Nanobody mutations against a DUF5069 domain-containing protein from Rubritalea

The binder, a nanobody, covered a mostly helical surface of the DUF5069 domain-containing protein from Rubritalea. On one side lay the end of a helix, bearing an arginine and a few small residues. On the other lay a helical face of largely uncharged side chains with a glutamate among them. All structures and changes in binding described here were computed, and none was measured.

Target sequence: MAENITFPRSSKDEIDELPYFLRMCHKIRLRAVGELHQDYHKNLGKVLDLYTCQLLKIEYASLVEAIVTQGLDDQGALDWAYENGVKPESPQKDWWCSFARNLGFRDHLSERLADRKKTAGLAHRNDICSFFDFMDAEEGR

Starting nanobody: QVQLQESGGGLVQAGGSLRLSCAASGSISRIYYAGWYRQAPGKQREFVAISLGDDTFYAGSVKGRFTISRDNAKNTVYLQMNSLEPEDTAVYYCNVVLNGQQYWGQGTQVTVSA

Backbone model:
């Protein structure tokens, strides 16, 4: 029978027109109560988590501490990030969002995406062109 | 009701090491979040290291020098502090979050001499 796993919300979900931030915060909350599947543990604070923190000019560890100890919801976490880092603005925000949505497409991670698709039995899926697409497919979206 | 007891503080020369312990007792459910914080004289309390289950995260000022760990059988959280610097001088506090509530220890003094 399929595992009863709570997947993180989609990387494509947005708050203040930023993708991925909601997924990053959801992974933190799931981890804090022991509900994040172990496959997600080693990448906490890495890759898109890191890139999102770099955009916002915050440290991942500080975000974890704030979310867990203050019980921040999604808007509270974003408000905290803007207060403790920066609020990104156009056009740099637009460039970053395009980068994030297209991560794995004709870039430095393309070979890794192809390897991940192969390992997941998704090599035949030509509609999976980015890690956002890959994560949704892997999580049954 | 949860009670935390820190120990292991003291005086050490720069470059030295200390290991802090935080023993949790009382009506304890499973602890997923534990943290070490410090407060230097005249400064605000700041986090040093946090643990989410077996995953650990560190403040930039201590990364590579300090290691948080835990022994779940003993409900004890540790902070191994290596390559200590005078700037690490502070009262160190442990913190756990259980059922949305924070619990704090009394603190233990760490003093690093030049």
């Amino acid at each position: 029978m399929a595992e009863n796993i709570t997947f993180p919300r989609s990387s494509k979900d947005e708050i203040d027109e930023l993708p991925y931030f909601l997924r990053m915060c959801h992974k933190i909350r799931l981890r804090a109560v022991g509900e994040l599947h172990q496959d997600y543990h080693k990448n906490l604070g890495k890759v898109l988590d890191l890139y999102t923190c770099q955009l916002l000019k915050i440290e991942y560890a500080s975000l974890v501490e704030a979310i867990v100890t203050q019980g921040l919801d999604d808007q509270g976490a974003l408000d905290w990030a803007y207060e403790n880092g920066v609020k990104p603005e156009s056009p740099q925000k637009d460039w970053w969002c395009s980068f994030a949505r297209n991560l794995g497409f004709r870039d430095h991670l393309s070979e890794r995406l192809a390897d991940r698709k192969k390992t997941a039995g998704l090599a035949h899926r030509n509609d999976i062109c980015s890690f956002f697409d890959f994560m949704d497919a892997e999580e049954g979206r | 009701q949860v009670q935390l007891q820190e120990s292991g503080g003291g005086l050490v020369q720069a470059g030295g090491s200390l290991r802090l312990s935080c023993a949790a007792s009382g009506s304890i459910s499973r602890i997923y979040y534990a943290g070490w914080y410090r407060q230097a004289p005249g400064k605000q309390r700041e986090f040093v290291a946090i643990s989410l289950g077996d995953d650990t995260f560190y403040a930039g000022s201590v990364k590579g020098r300090f290691t948080i760990s835990r022994d779940n059988a003993k409900n004890t959280v540790y902070l191994q502090m290596n390559s200590l610097e005078p700037e690490d001088t502070a009262v160190y506090y442990c913190n756990v979050v259980l059922n949305g509530q924070q619990y704090w220890g009394q603190g233990t003094q760490v003093t690093v001499s030049a």

Residues were numbered sequentially along each chain, not by an antibody scheme. Each step made a mutation in the incumbent, the best design up to that point, and was judged against it.

Step 1. As a result of F57I, predicted affinity fell sharply. In the starting design, F57 of the binder's CDR2 rested against target Y60 and A61. The isoleucine variant could not be placed reliably on the target, so its contacts were unknown. Isoleucine is still hydrophobic, but it probably could not replace the broad, flat surface of the ring. The starting design remained the incumbent.

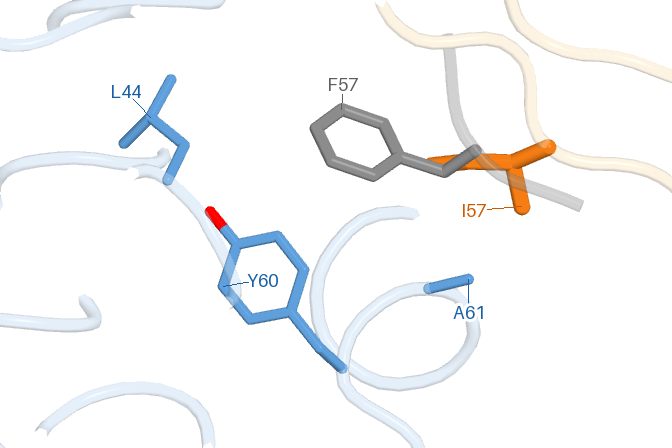
F57I near target L44, Y60 and A61, with the old side chain in gray, the new one in orange and the target's residues in blue. In every panel, a dashed line is a polar contact in that particular model; only those that persist from model to model count as bonds in the text.

Step 2. With L52I, the binder was expected to bind far less tightly. L52, also in CDR2, lay against target R31 and A32 and made a backbone hydrogen bond to R31. No dependable pose emerged for the variant. Isoleucine has the same atoms as leucine but branches next to the backbone, which may have spoiled the fit at this helix end. Leucine stayed.

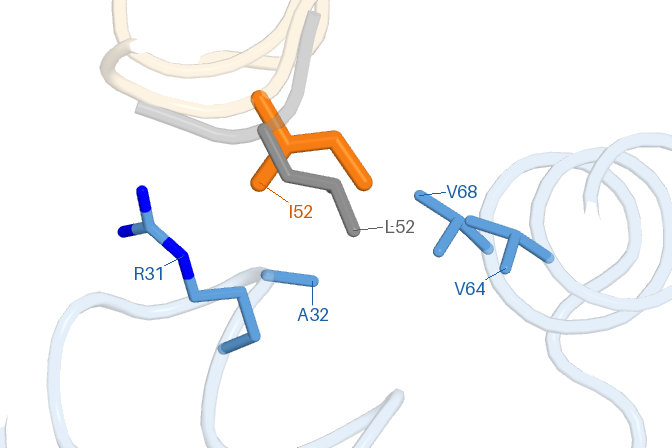
L52I with target R31, A32, V64 and V68.

Step 3. It seemed from the prediction that the Y33K variant bound much less strongly than the incumbent. The binder's Y33, in CDR1, covered target V68 and T69, whereas the lysine variant's position on the target was uncertain. A flexible, charged chain was presumably a poor substitute for a ring on these uncharged residues, even with target E65 nearby. The mutation was dropped.

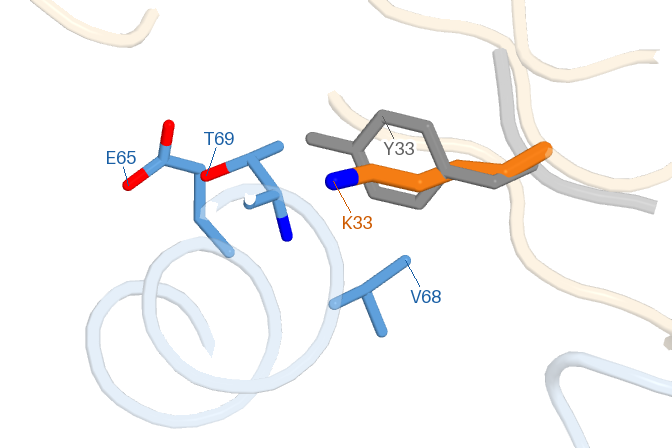
Y33K, with the variant laid onto the earlier design's pose, beside target E65, V68 and T69.

Step 4. What F57L did, basically, was greatly reduce predicted binding. The original ring touched target Y60 and A61, and the model could not settle on a bound arrangement for leucine. Since leucine branches farther out than isoleucine and also fared badly, the missing ring was a likelier explanation than the branch point. F57 was retained.

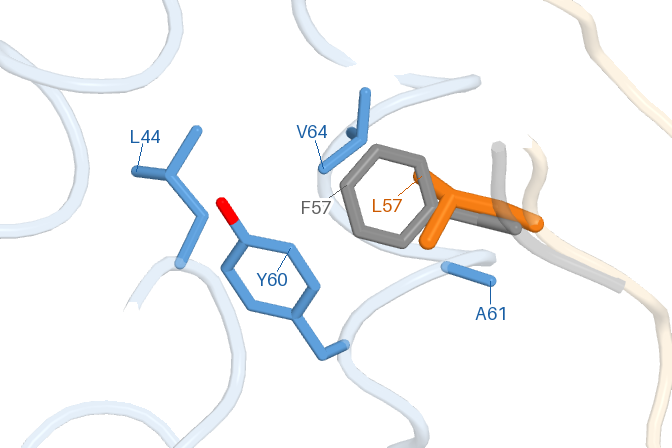
F57L with target L44, Y60, A61 and V64.

Step 5. What was modeled in this case was F57T, and it appeared to impair binding severely. Again no trustworthy pose was found. Threonine is small and polar, and would probably have left uncovered much of the surface that phenylalanine occupied on target Y60 and A61. The incumbent was unchanged.

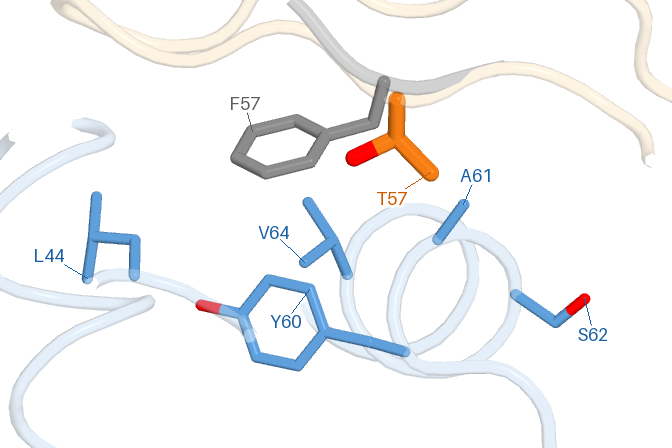
F57T, with the variant laid onto the earlier design's pose, beside target L44, Y60, A61, S62 and V64.

Step 6. As a result of I50E, computed affinity dropped steeply. The binder's I50, in CDR2, sat against target V64 and E65, while the glutamate variant had no well-defined placement. In the original arrangement, the mutation would have put a negative charge beside both a hydrophobic valine and another acid, a plausible reason for the loss. Isoleucine was kept.

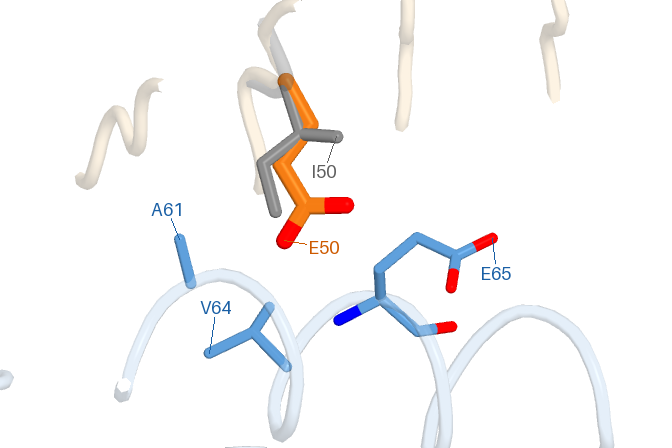
I50E, with the variant laid onto the earlier design's pose, beside target A61, V64 and E65.

Step 7. With Y32H, the binder was expected to bind more tightly. This CDR1 position met target A32, V33 and G34, where a helix runs into a loop, and histidine touched the same residues as tyrosine had. The contacts therefore did not explain the gain, although a compact, polar ring may have suited a site of small side chains and accessible backbone. The Y32H variant became the incumbent.

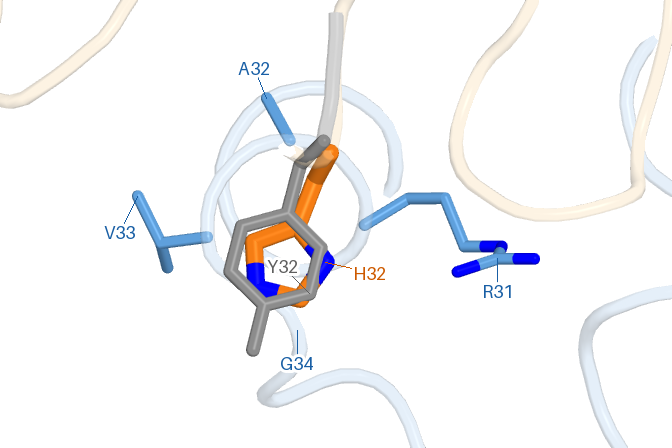
Y32H with target R31, A32, V33 and G34.

Step 8. It seemed that the A34I variant, as modeled, bound more strongly than the incumbent. Neither alanine nor isoleucine at this CDR1 position made a persistent contact with the target. Elsewhere, binder I50 gained contact with target E65, and binder L52 lost contact with target V64. The benefit was probably indirect, perhaps because the larger side chain filled space within the nanobody and supported its binding loops. A34I was carried forward alongside Y32H.

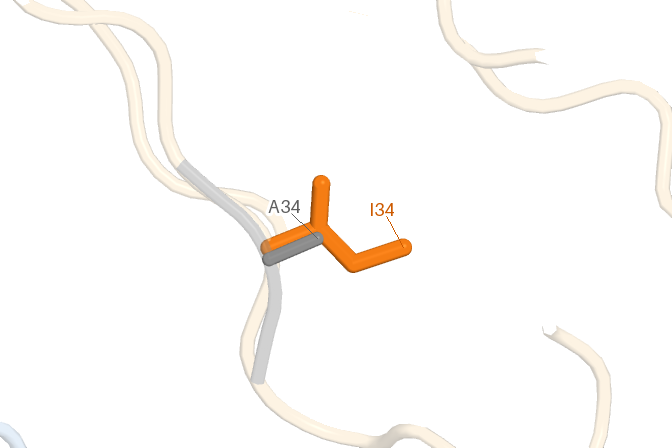
A34I, with no target residue close enough to be drawn.

Step 9. What N99R did, basically, was leave predicted binding about as it was. This CDR3 position had no lasting contact with the target as either asparagine or arginine. The added positive charge apparently found no partner, and the mutation was not adopted.

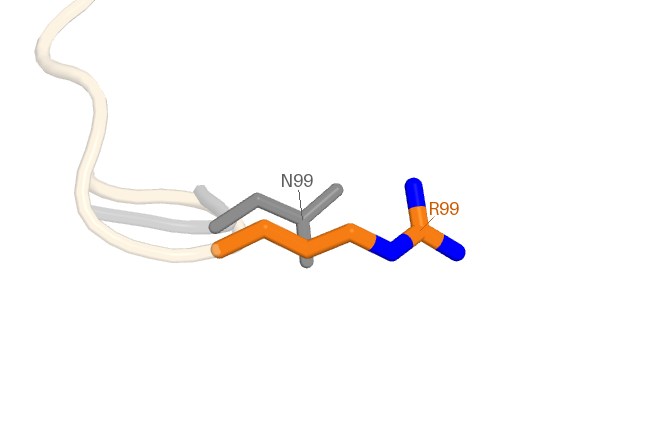
N99R, with no target residue near enough to be shown.

Step 10. What was modeled here was R30I, and it appeared to leave binding essentially unaffected. The binder's residue 30, in CDR1, stayed clear of steady contact before and after. That probably explained why even a swap from charged to hydrophobic mattered so little. The incumbent kept its arginine.

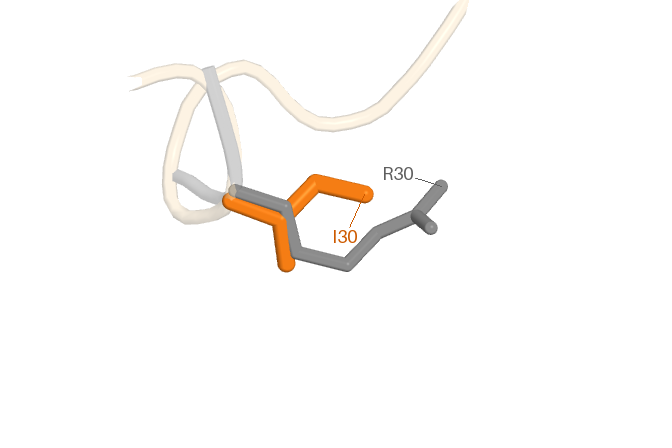
R30I, with no target residue within drawing range.

Step 11. As a result of L52Q, predicted affinity decreased by a wide margin. Glutamine preserved the backbone hydrogen bond to target R31 and still leaned on that residue, but it lost leucine's contact with target A32. The hydrogen bond alone was evidently not enough. Taken with L52I, this suggested that the site needed leucine's shape as well as its nonpolar character, and L52 remained.

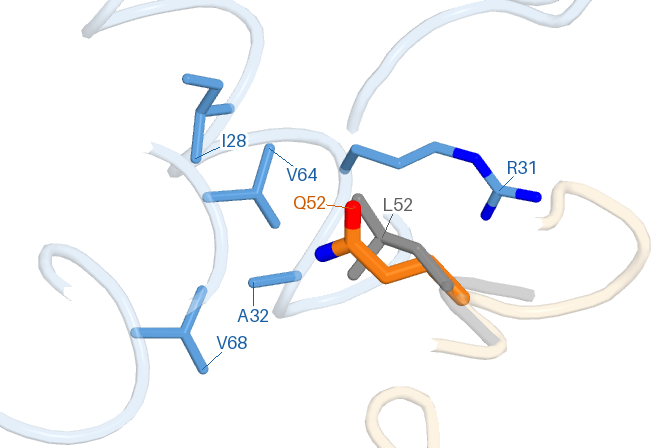
L52Q with target I28, R31, A32, V64 and V68.

Step 12. With Y33H, the binder was expected to bind much less tightly. Histidine still reached target V68 and T69, but its neighbors' contacts shifted. Binder H32 gained hydrogen bonds to the backbone of target R31 and A32, and binder Y37 gained one to target T69. Meanwhile H32 lost its packing against target V33 and G34, and binder L52 lost its packing against R31. The new hydrogen bonds apparently did not make up for the lost surface contact. Y33 stayed, its larger ring perhaps helping to seat the adjacent residues.

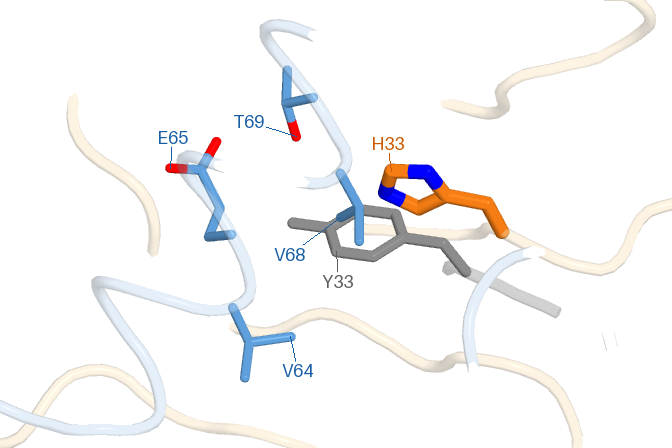
Y33H with target V64, E65, V68 and T69.

Step 13. It seemed that the H32F variant bound far less strongly than the incumbent in the prediction. Phenylalanine touched target A32, V33 and G34 just as histidine had, but V97 in the binder's CDR3 came away from target V68 and T69. The larger, nonpolar ring may have altered how the nanobody sat, at a cost to another part of the interface. Histidine was retained.

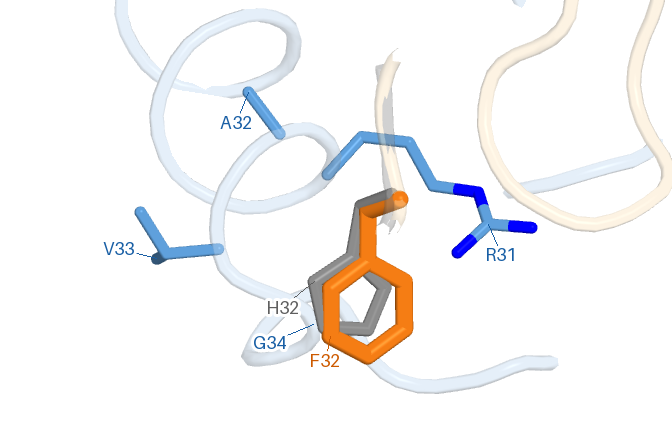
H32F with target R31, A32, V33 and G34.

Step 14. What G53S did, basically, was reduce computed binding. Glycine at this CDR2 position only grazed target R31, as did serine, and binder L52 gained a contact with target V64. These contacts did not account for the decline. Glycine can adopt backbone angles that are costly for other residues, and the turn may have relied on that freedom. The mutation was set aside.

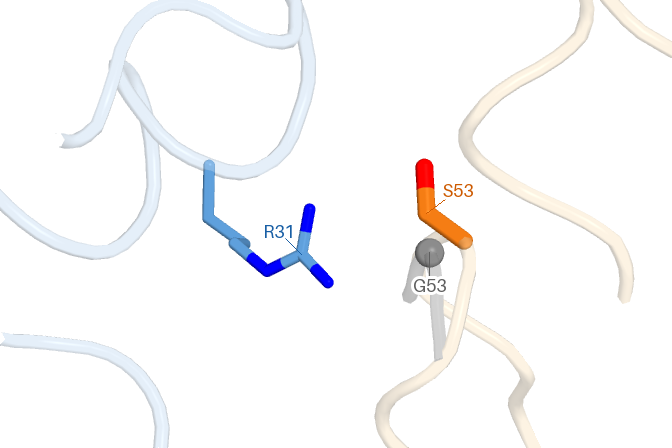
G53S beside target R31.

Step 15. What was modeled in this case was H32K, and it appeared to weaken binding. Lysine kept the contacts with target A32 and V33 but not the one with G34. A flexible chain may have covered this corner less well than a compact ring. Histidine, which had now outperformed tyrosine, phenylalanine and lysine, stayed in place.

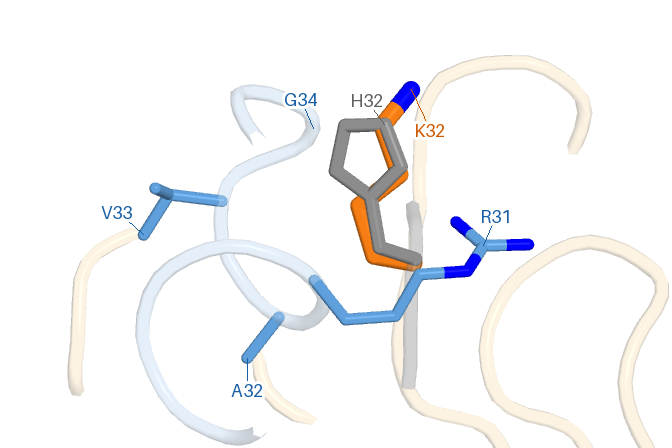
H32K with target R31, A32, V33 and G34.

Step 16. As a result of G53A, modeled affinity fell markedly. Alanine, like glycine, merely brushed target R31, but the neighboring binder residue L52 lost its backbone hydrogen bond to that arginine. This was consistent with even a methyl group disturbing the CDR2 turn. Glycine was kept.

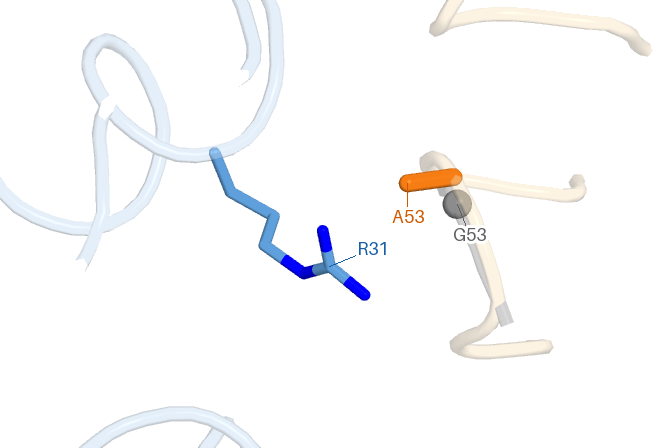
G53A beside target R31.

Step 17. With G53I, the binder was expected to bind less tightly. Isoleucine made fuller contact with target R31 than glycine had. Binder D54 gained a salt bridge with R31, binder H32 a hydrogen bond to the backbone of target A32, and binder G60 a backbone hydrogen bond to target E59. However, L52 lost its backbone bond to R31, H32 left target G34, and binder V97 left target V68. The new contacts may have softened the loss, which was smaller than with alanine. The penalty at this position thus did not track side-chain size, and more likely reflected a need for glycine's backbone. The incumbent stood.

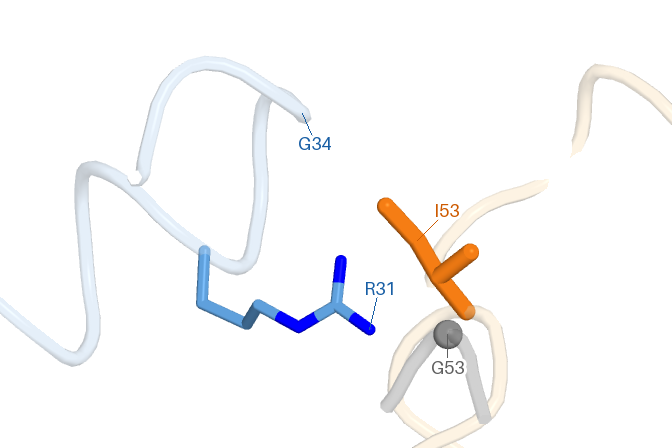
G53I with target R31 and G34.

The best design overall was the one from step 8, carrying Y32H and A34I. It was predicted to bind far better than the starting nanobody, and its interface was modeled with confidence.

Final nanobody: QVQLQESGGGLVQAGGSLRLSCAASGSISRIHYIGWYRQAPGKQREFVAISLGDDTFYAGSVKGRFTISRDNAKNTVYLQMNSLEPEDTAVYYCNVVLNGQQYWGQGTQVTVSA

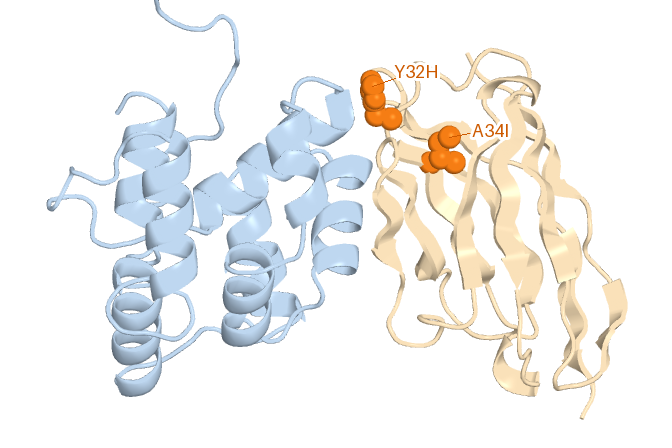
The whole final complex, with the target in pale blue, the binder in pale orange and the side chains that differ from the start as orange spheres.

Along the target's helical face, the predictions favored large rings and hydrophobic side chains: binder F57 on target Y60 and A61, Y33 on V68 and T69, and I50 against E65. At the helix end, they favored binder L52 on target R31 and A32, with its backbone hydrogen bond intact and glycine following at 53, and a histidine at 32 over target A32, V33 and G34. Isoleucine was preferred to alanine at binder position 34, though it had no steady target contact.

Other binder contacts in the final model were never tested by mutation. D55 formed a salt bridge with target R31, and Y37 a hydrogen bond with E65. F47 lay across target A61, S62 and E65, V97 rested on V68 and T69, and Q102 hydrogen-bonded to the backbone of T69.

The predictions argued against giving up the ring at binder position 57, a smaller ring or lysine at 33, an acid at 50, isoleucine or glutamine at 52, phenylalanine or lysine at 32, and adding a side chain at 53. The mutations tried at 30 and 99 made little difference. On the whole, the predictions favored preserving close packing and the shape of the loops over gaining polar contacts at their expense.